# Substitutions in a minibinder against phosphopantetheine adenylyltransferase

The target is phosphopantetheine adenylyltransferase from Prevotellaceae.

Target sequence: MKIGIFTGTFDPFTIGHQNIAERALPMFDKLVIAVAMSKLKHANEEIEKRVEDIKAVFPKECAELVDAGDASKGFRLEVVSYDDLTIDLAHRLGAKFLVRGVRSAKDFEYEREQADINKQLGGVETILLFSDPRYSSISSTLVRELRFFGREVDEFLPKAKV

Starting binder sequence: GSAELREILRIFLYLLQNYRYEIEDNDEAASLARRFMKALRELREGSSEEAIKELREIAREMIKALGIDEEEVERELRRRRRRR

Predicted starting complex, target first:
């Protein structure tokens, strides 16, 4: 079974993240969207909400079994949180693939090195997807900043799919 | 290989995963991260104890530059191992 993990803080999960997840999903039998927990503990209740908000974007895939004859294989898309290294999560899930989005050349430098180390230590391959130009300026940081100043952000956030 | 190298690389992953923004926003930390990556490439091309020592020192300097408690990094990485 091919399992891919798309990791991030997702604070919040944006239409840019949705685009990456949608492009990654057909590459795997299962896509796991994994919310990295903040080292700041006061975000734990927010993590649970964050997970549920992401599930609401993909209701069909979260309810679709990977194998109708074997429910133990789980769903086409799963959303989890984790507080250890991404390679430790990948090992627990039996996942051999990571997915990351790249918006810039600067992002690529760090992502390249993380990918090399993750392969060395955990035997996982990293798939880098370049951000769609339509969404390259959209980040969780931008959304949080706009919210802080009382601006509407709905255009940057996903809508649930039917 | 080396158990020591594995520990050093896990520290670097921890820093990139938990402090990515702080590294990019801190010139000293960003410079140290680039030095770490360069030293790691050199190690991969030809292993040496000098390269491993350099990686260890750079990782320690990154922790200092970020203002992080080194004992906390060790506790977090040790906790995560036991959960494996």
């Amino acid at each position: 079974m091919k399992i891919g993990i798309f990791t991030g803080t997702f604070d919040p999960f944006t239409i840019g993240h949705q685009n990456i997840a949608e492009r990654a999903l057909p590459m795997f039998d299962k896509l796991v969207i994994a919310v990295a927990m903040s080292k700041l503990k006061h975000a734990n209740e927010e993590i649970e909400k964050r997970v549920e908000d992401i599930k609401a974007v993909f209701p069909k895939e979260c309810a679709e079994l990977v194998d109708a004859g074997d429910a133990s294989k789980g769903f086409r898309l799963e959303v989890v949180s984790y507080d250890d290294l991404t390679i430790d999560l990948a090992h627990r899930l039996g996942a051999k693939f990571l997915v990351r989005g790249v918006r810039s050349a600067k992002d690529f430098e760090y992502e390249r090195e993380q990918a090399d180390i993750n392969k060395q230590l955990g035997g996982v391959e990293t798939i880098l997807l370049f951000s769609d130009p339509r969404y390259s300026s959209i980040s969780s940081t931008l959304v949080r900043e706009l919210r802080f100043f009382g601006r509407e952000v709905d255009e940057f956030l996903p809508k649930a799919k039917v | 290989g080396s158990a020591e190298l594995r520990e050093i690389l896990r520290i670097f992953l921890y820093l990139l995963q938990n402090y990515r923004y702080e590294i990019e926003d801190n010139d000293e930390a960003a410079s140290l991260a680039r030095r770490f990556m360069k030293a790691l490439r050199e190690l991969r091309e030809g292993s040496s104890e000098e390269a491993i020592k350099e990686l260890r020192e750079i990782a320690r300097e990154m922790i200092k530059a970020l203002g992080i408690d080194e004992e906390e990094v060790e506790r977090e990485l040790r906790r995560r191992r036991r959960r494996r």

All structures and binding outcomes here are computed predictions, not measurements.

## Mutant 1: F12→G, E24→D, R80→V

In the starting binder, the first working design, F12 and E24 on helix 1 touch target I117 and target K106 and Y110, respectively. R80 on helix 4 lies against target D83 and D84, hydrogen-bonding to the D83 backbone.

Predicted binding is greatly reduced, and the mutant is dropped. G12 and D24 make no steady contact, V80 keeps only target D84, and the binder shifts position. Glycine may both weaken the helix and remove hydrophobic surface, though the three effects are not separated.

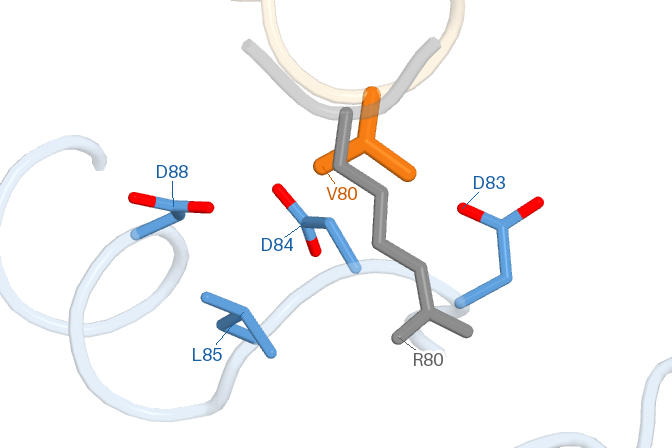
R80→V near target D83, D84, L85 and D88, with the old side chain gray, the new one orange and target residues blue. Only one of the repeated predictions is pictured each time, with dashes for its possible hydrogen bonds; a bond that most other predictions lack is treated as absent in the text.

## Mutant 2: R80→I

Binder R80, with its contacts to target D83 and D84, now changes alone.

Predicted binding is essentially unchanged, so the working design stays. I80 rests on target D84, while binder R79 takes over the hydrogen bond to the D83 backbone, which may compensate. This tolerance suggests that the helix 1 substitutions matter more in mutant 1.

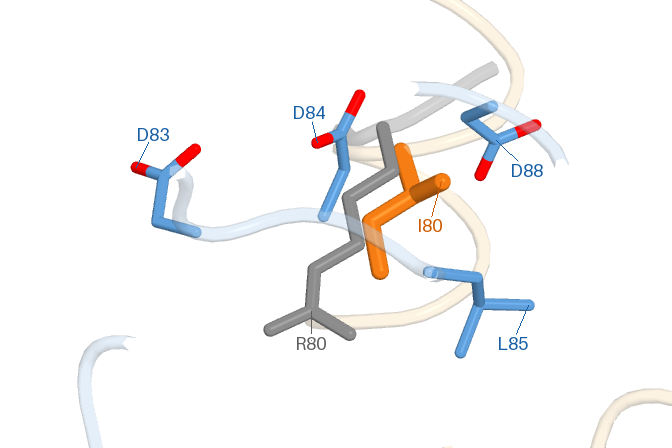
R80→I beside target D83, D84, L85 and D88.

## Mutant 3: M37→A, R83→M

Binder M37 on helix 2 contacts target E109, Y110 and E113. R83 on helix 4 forms a salt bridge with target D83.

Computed binding goes up, and this becomes the working design. A37 only grazes target E113, and M83 has no steady partner. Binder L16 trades packing against target Y110 for a backbone hydrogen bond to it and reaches E113, while binder L9 reaches target Q120. A smaller residue at 37 may let the helices settle differently, but neither substitution is isolated.

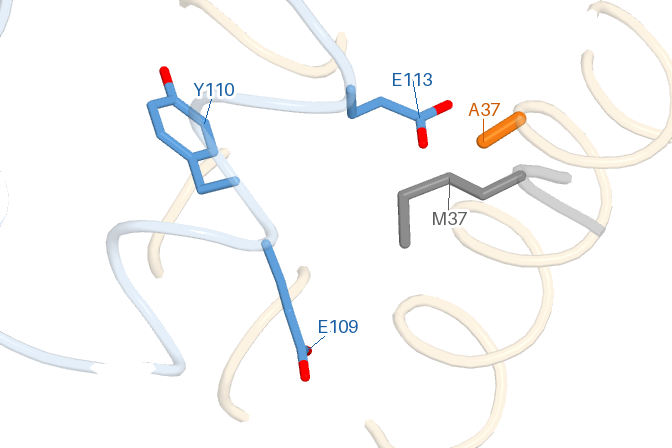
M37→A with target E109, Y110 and E113.

## Mutant 4: E24→L

In the working design, E24 on helix 1 only brushes target K106.

Predicted binding is improved, and L24 is carried forward. It packs against target K106 and Y110. Binder L16 and I23 also close on Y110, and binder R20 regains a salt bridge to target E111 lost in mutant 3. Leucine probably suits the tyrosine ring and the hydrocarbon stem of the lysine better than a carboxylate does.

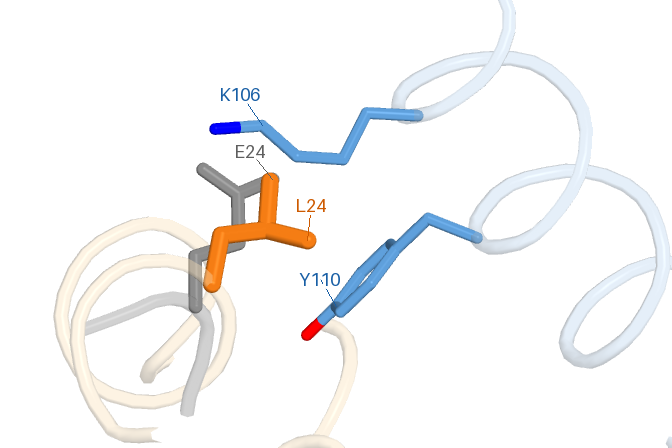
E24→L with target K106 and Y110.

## Mutant 5: R6→Q, R10→L, R80→I

On binder helix 1, R6 touches target L121 and hydrogen-bonds to its backbone, while R10 touches target L85 and L121 and pairs with D88. Binder R80 still meets target D83 and D84.

The predicted effect is positive, and all three enter the working design. Q6 and L10 rest on target L121, and I80 on target D84 and L85. Uncharged side chains may fit these leucines better. Since R80→I alone was neutral earlier, the gain may come from helix 1 or from the combination.

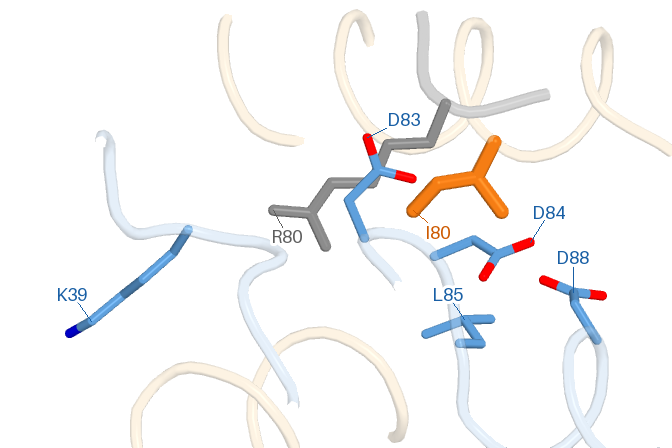
R80→I among target K39, D83, D84, L85 and D88.

## Mutant 6: Y14→R, E22→D

On binder helix 1, Y14 lies against target L85, and E22 forms a salt bridge with target K39.

Computed binding goes down sharply, and neither is kept. R14 touches target D84 and L85 and hydrogen-bonds to the backbone of D83 and D84. D22 has no steady contact, and binder I80 loses target L85. A charge beside that leucine may disturb packing more than the new bonds repay, though D22 could contribute.

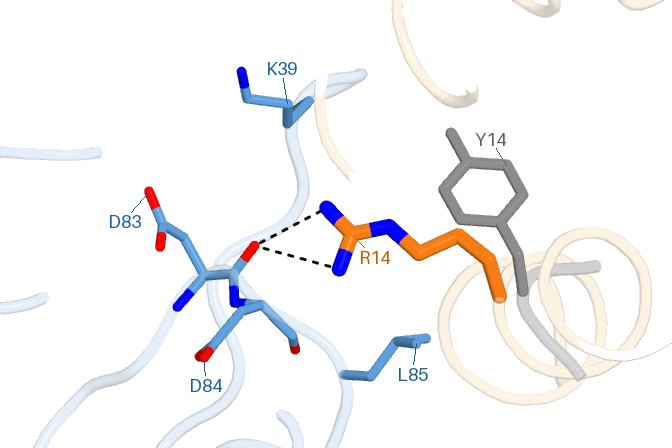
Y14→R with target K39, D83, D84 and L85.

## Mutant 7: L13→I, Y19→D

Binder L13, midway along helix 1, sits among target I87, I117 and N118. Binder Y19 leans on target K39.

The predicted effect is strongly negative, so the working design stands. I13 touches target L85 and I117 but no longer I87 or N118, and D19 hydrogen-bonds to target S38. Binder L9, L16 and F36 each lose packing. Isoleucine, branched close to the backbone, may fit poorly here, or losing the aromatic ring at 19 may be responsible.

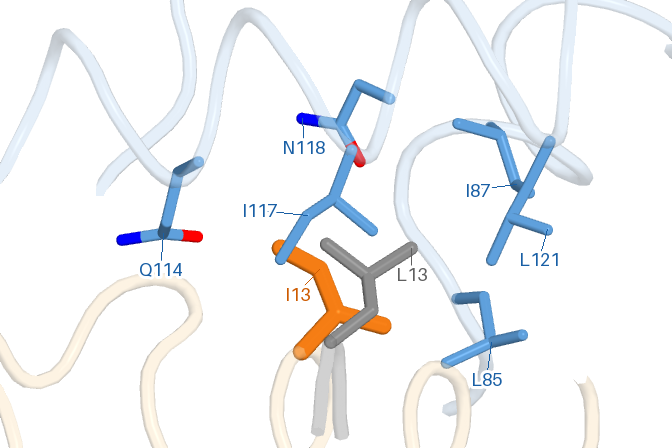
L13→I amid target L85, I87, I117, N118 and L121.

## Mutant 8: E22→L, E76→Q

Binder E22 pairs with target K39, whereas E76 on helix 4 has no steady target contact.

Computed binding holds about level, and the mutant is not adopted. Neither new residue engages the target. The K39 salt bridge therefore looks dispensable, which makes Y14→R the likelier cause in mutant 6.

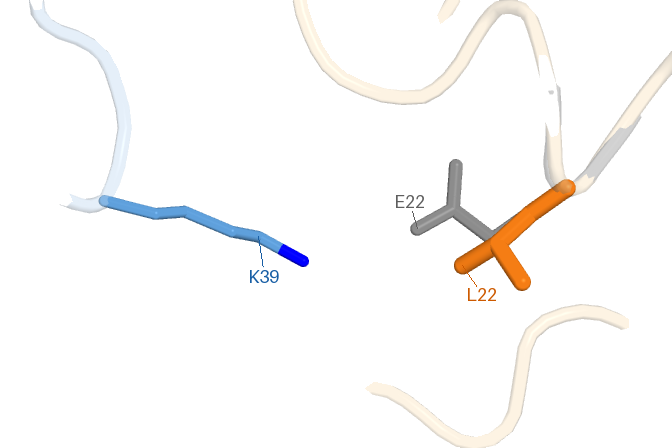
E22→L beside target K39.

## Mutant 9: Y19→S, E22→R

Both binder residues meet the target loop at K39, Y19 through packing and E22 through charge.

Predicted binding is much reduced, and both are discarded. S19 skims target L40, and R22 skims L40 and H42. Binder Y14, N18 and I68 also meet L40, while binder R44 loses its salt bridge to target D116. As in mutant 7, a small polar residue at 19 may unsettle the interface, and arginine near target K39 could add repulsion.

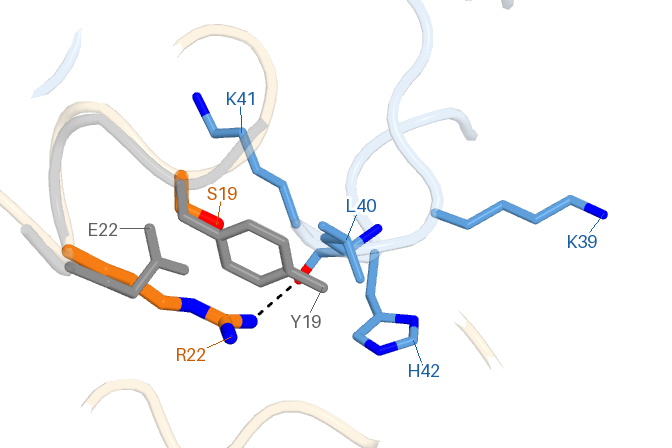
Y19→S and E22→R with target K39, L40, K41 and H42.

## Mutant 10: R20→P

R20 on binder helix 1 forms salt bridges with target D107 and E111 and touches Y110, but lies near the like-charged target R100.

The predicted effect is roughly neutral, and R20 stays. P20 keeps only target Y110, and binder Y19 loses target K39. Relief of repulsion may offset the lost salt bridges, although the contacts do not explain why the helix tolerates proline. Any value of Y19 apparently goes beyond touching K39.

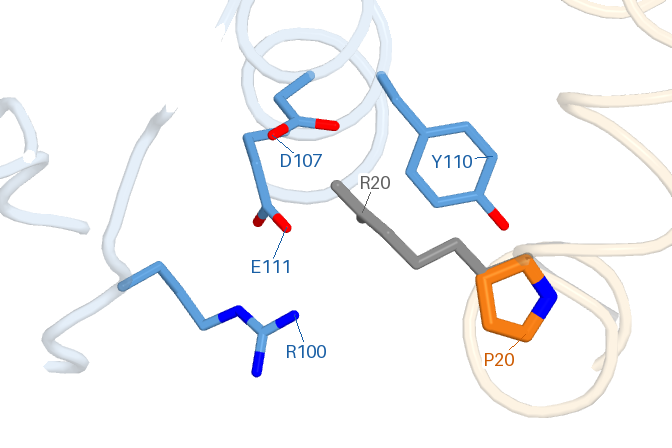
R20→P with target R100, D107, Y110 and E111.

## Mutant 11: L9→W

L9 on binder helix 1 rests against target Q120 and L121.

Computed binding goes down steeply, so leucine remains. W9 keeps both contacts and adds target I117, but binder F36 loses I117 and binder R44 loses target D116 and Q120. The bulky ring probably crowds helix 2 away from its partners.

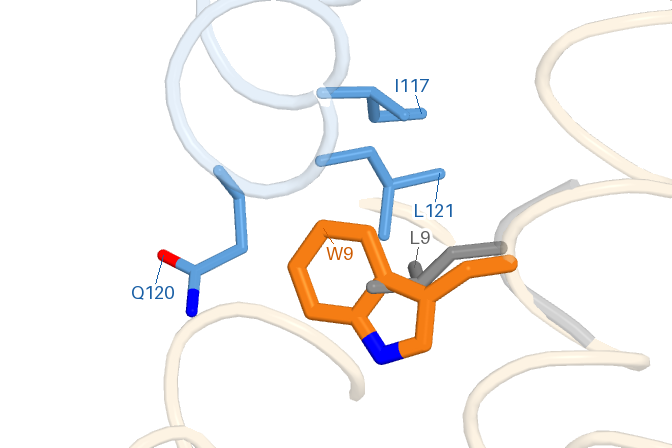
L9→W with target I117, Q120 and L121.

## Mutant 12: A33→S, A37→M

On binder helix 2, A33 lightly touches target E113, while A37 packs against it and makes a backbone hydrogen bond to it.

Predicted binding is reduced, and both alanines stay. S33 hydrogen-bonds to target E113, and M37 spreads over E113, D116 and I117. However, binder I23 loses target Y110 and binder F36 loses target I117. Together with mutant 3, this suggests that 37 is best kept small, though it never changes alone.

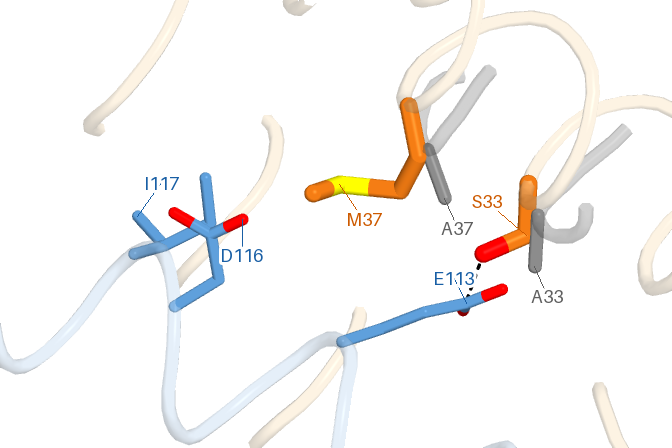
A37→M and A33→S with target E113, D116 and I117.

## Mutant 13: N18→F

N18 on binder helix 1 lies against target K39.

Predicted binding is about the same, and the working design keeps asparagine. F18 touches the same lysine and nothing new, so the ring seems to find no additional surface to cover.

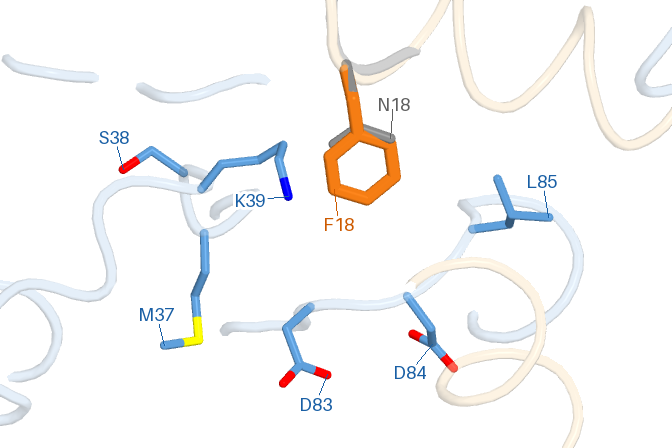
N18→F near target M37, S38, K39 and D83 to L85.

## Mutant 14: L16→I, E76→R

L16 on binder helix 1 contacts target Y110, E113 and Q114, with a backbone hydrogen bond to Y110. Binder E76 has no steady partner.

A large negative effect is predicted, and the pair is dropped. I16 keeps the hydrogen bond but packs against target Q114 and I117, while R76 merely brushes target K39 and D83. Binder R44 loses target D116 and Q120. Altered branching at 16 may disturb the fit between helices, though R76 could share the cost.

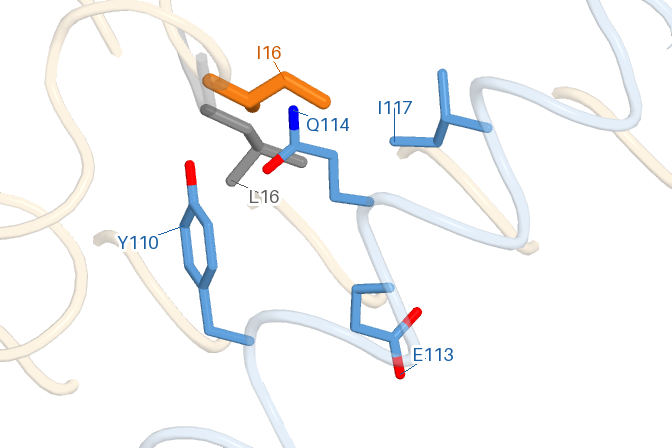
L16→I with target Y110, E113, Q114 and I117.

## Mutant 15: L9→N, Y14→W, E22→Q

Binder L9 touches target Q120 and L121, binder Y14 touches target L85, and binder E22 pairs with target K39.

Computed binding falls a long way, leaving the working design as it is. N9 retains only target L121, W14 hardly reaches target L85, and Q22 has no steady contact. Because E22 was replaceable in mutant 8, poorer packing at 9 or 14 is the likelier reason.

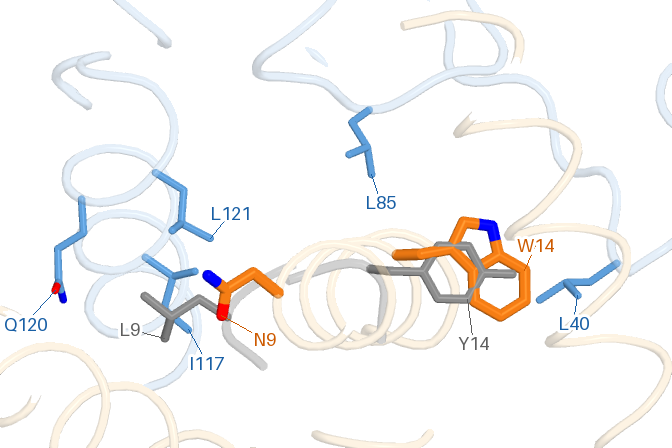
L9→N and Y14→W with target L40, L85, I117, Q120 and L121.

## Mutant 16: Q17→H

Q17 on binder helix 1 hydrogen-bonds to the backbone of target D84 and T86 and to the T86 side chain, and also touches L85.

The predicted effect is negative, and glutamine is retained. H17 only packs against target Y82. Glutamine's flexible amide can donate and accept hydrogen bonds together, in a geometry that the histidine ring probably cannot match.

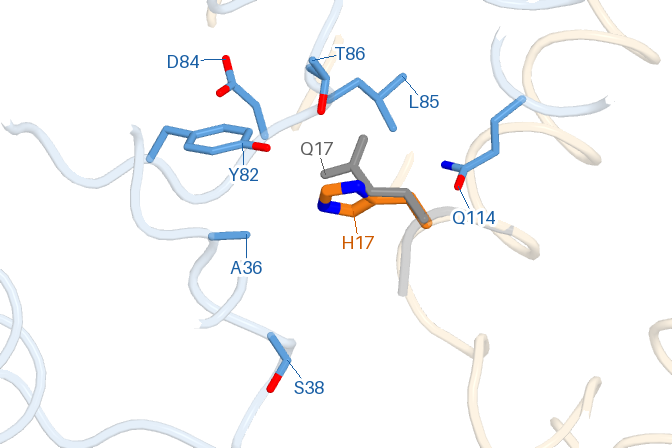
Q17→H near target Y82, D84, L85 and T86.

## Mutant 17: R44→W

R44 on binder helix 2 forms a salt bridge with target D116 and a hydrogen bond with Q120.

Computed binding goes down, so R44 stays. W44 lies against the same residues without either polar bond, and binder L9 loses target Q120. This polar patch appears to favor complementary charge and hydrogen bonding over aromatic bulk.

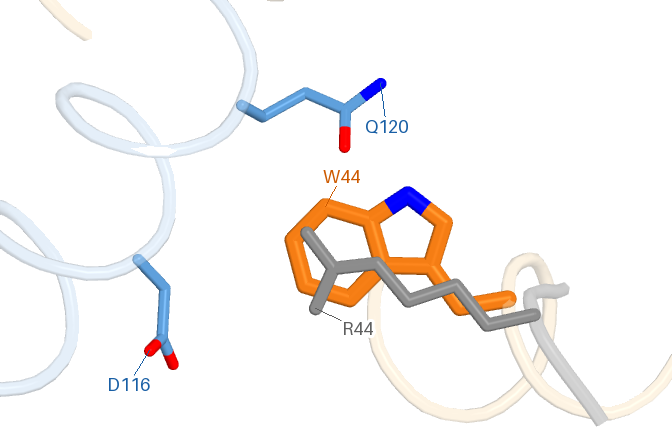
R44→W with target D116 and Q120.

## Mutant 18: L16→M, A33→Y

Binder L16 sits against target Y110, E113 and Q114, and binder A33 just reaches E113.

Predicted binding is reduced, and neither is adopted. M16 preserves leucine's contacts. Y33 packs against target Y110 and E113 and hydrogen-bonds to the E109 backbone, while contacts around target K39 rearrange. The contacts offer no clear explanation; methionine's flexibility and crowding at 33 are both possible.

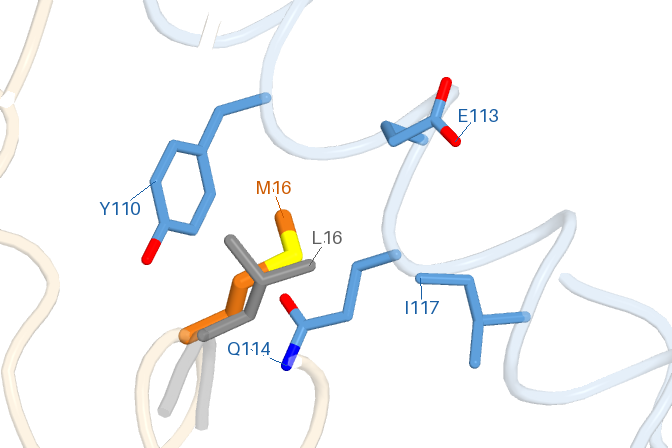
L16→M with target Y110, E113, Q114 and I117.

## The final design

The best design is mutant 5, which carries R6→Q, R10→L, E24→L, M37→A, R80→I and R83→M. Its predicted binding is greatly improved over the start, and its interface is modelled with confidence.

Final binder sequence: GSAELQEILLIFLYLLQNYRYEILDNDEAASLARRFAKALRELREGSSEEAIKELREIAREMIKALGIDEEEVERELRRIRRMR

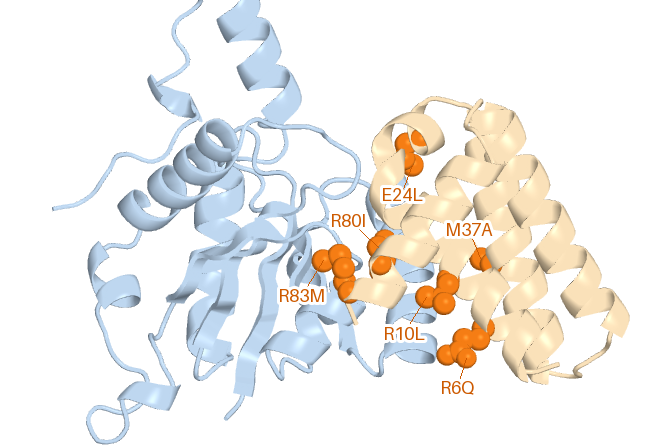
The final complex, with the target pale blue, the binder pale orange and side chains that differ from the start as orange spheres.

## What this target wants from a binder

The predictions favor a nonpolar face on binder helix 1, laid along the target from K106 to L121. Leucine is preferred at binder positions 9, 13, 16 and 24, with the clearest evidence at 9 and 24, which change alone. Q6, L10 and I80 are favored as a group around target L121 and L85. Tyrosines at 14 and 19 and alanines at 33 and 37 also look worth keeping, although that evidence comes from combined substitutions.

The polar contacts best supported are those of binder Q17 with target D84 and T86, and of binder R44 with target D116 and Q120. The salt bridges of binder R20 and E22 can each be lost with little predicted change, and position 18 tolerates a ring.

The predictions disfavor tryptophan at 9 or 44 and histidine at 17. With less certainty about the individual cause, they also disfavor glycine at 12, isoleucine at 13 or 16, arginine or tryptophan at 14, small polar residues at 19, and larger residues at 33 or 37. A side chain that gains contacts while its neighbors lose theirs tends to lower computed binding.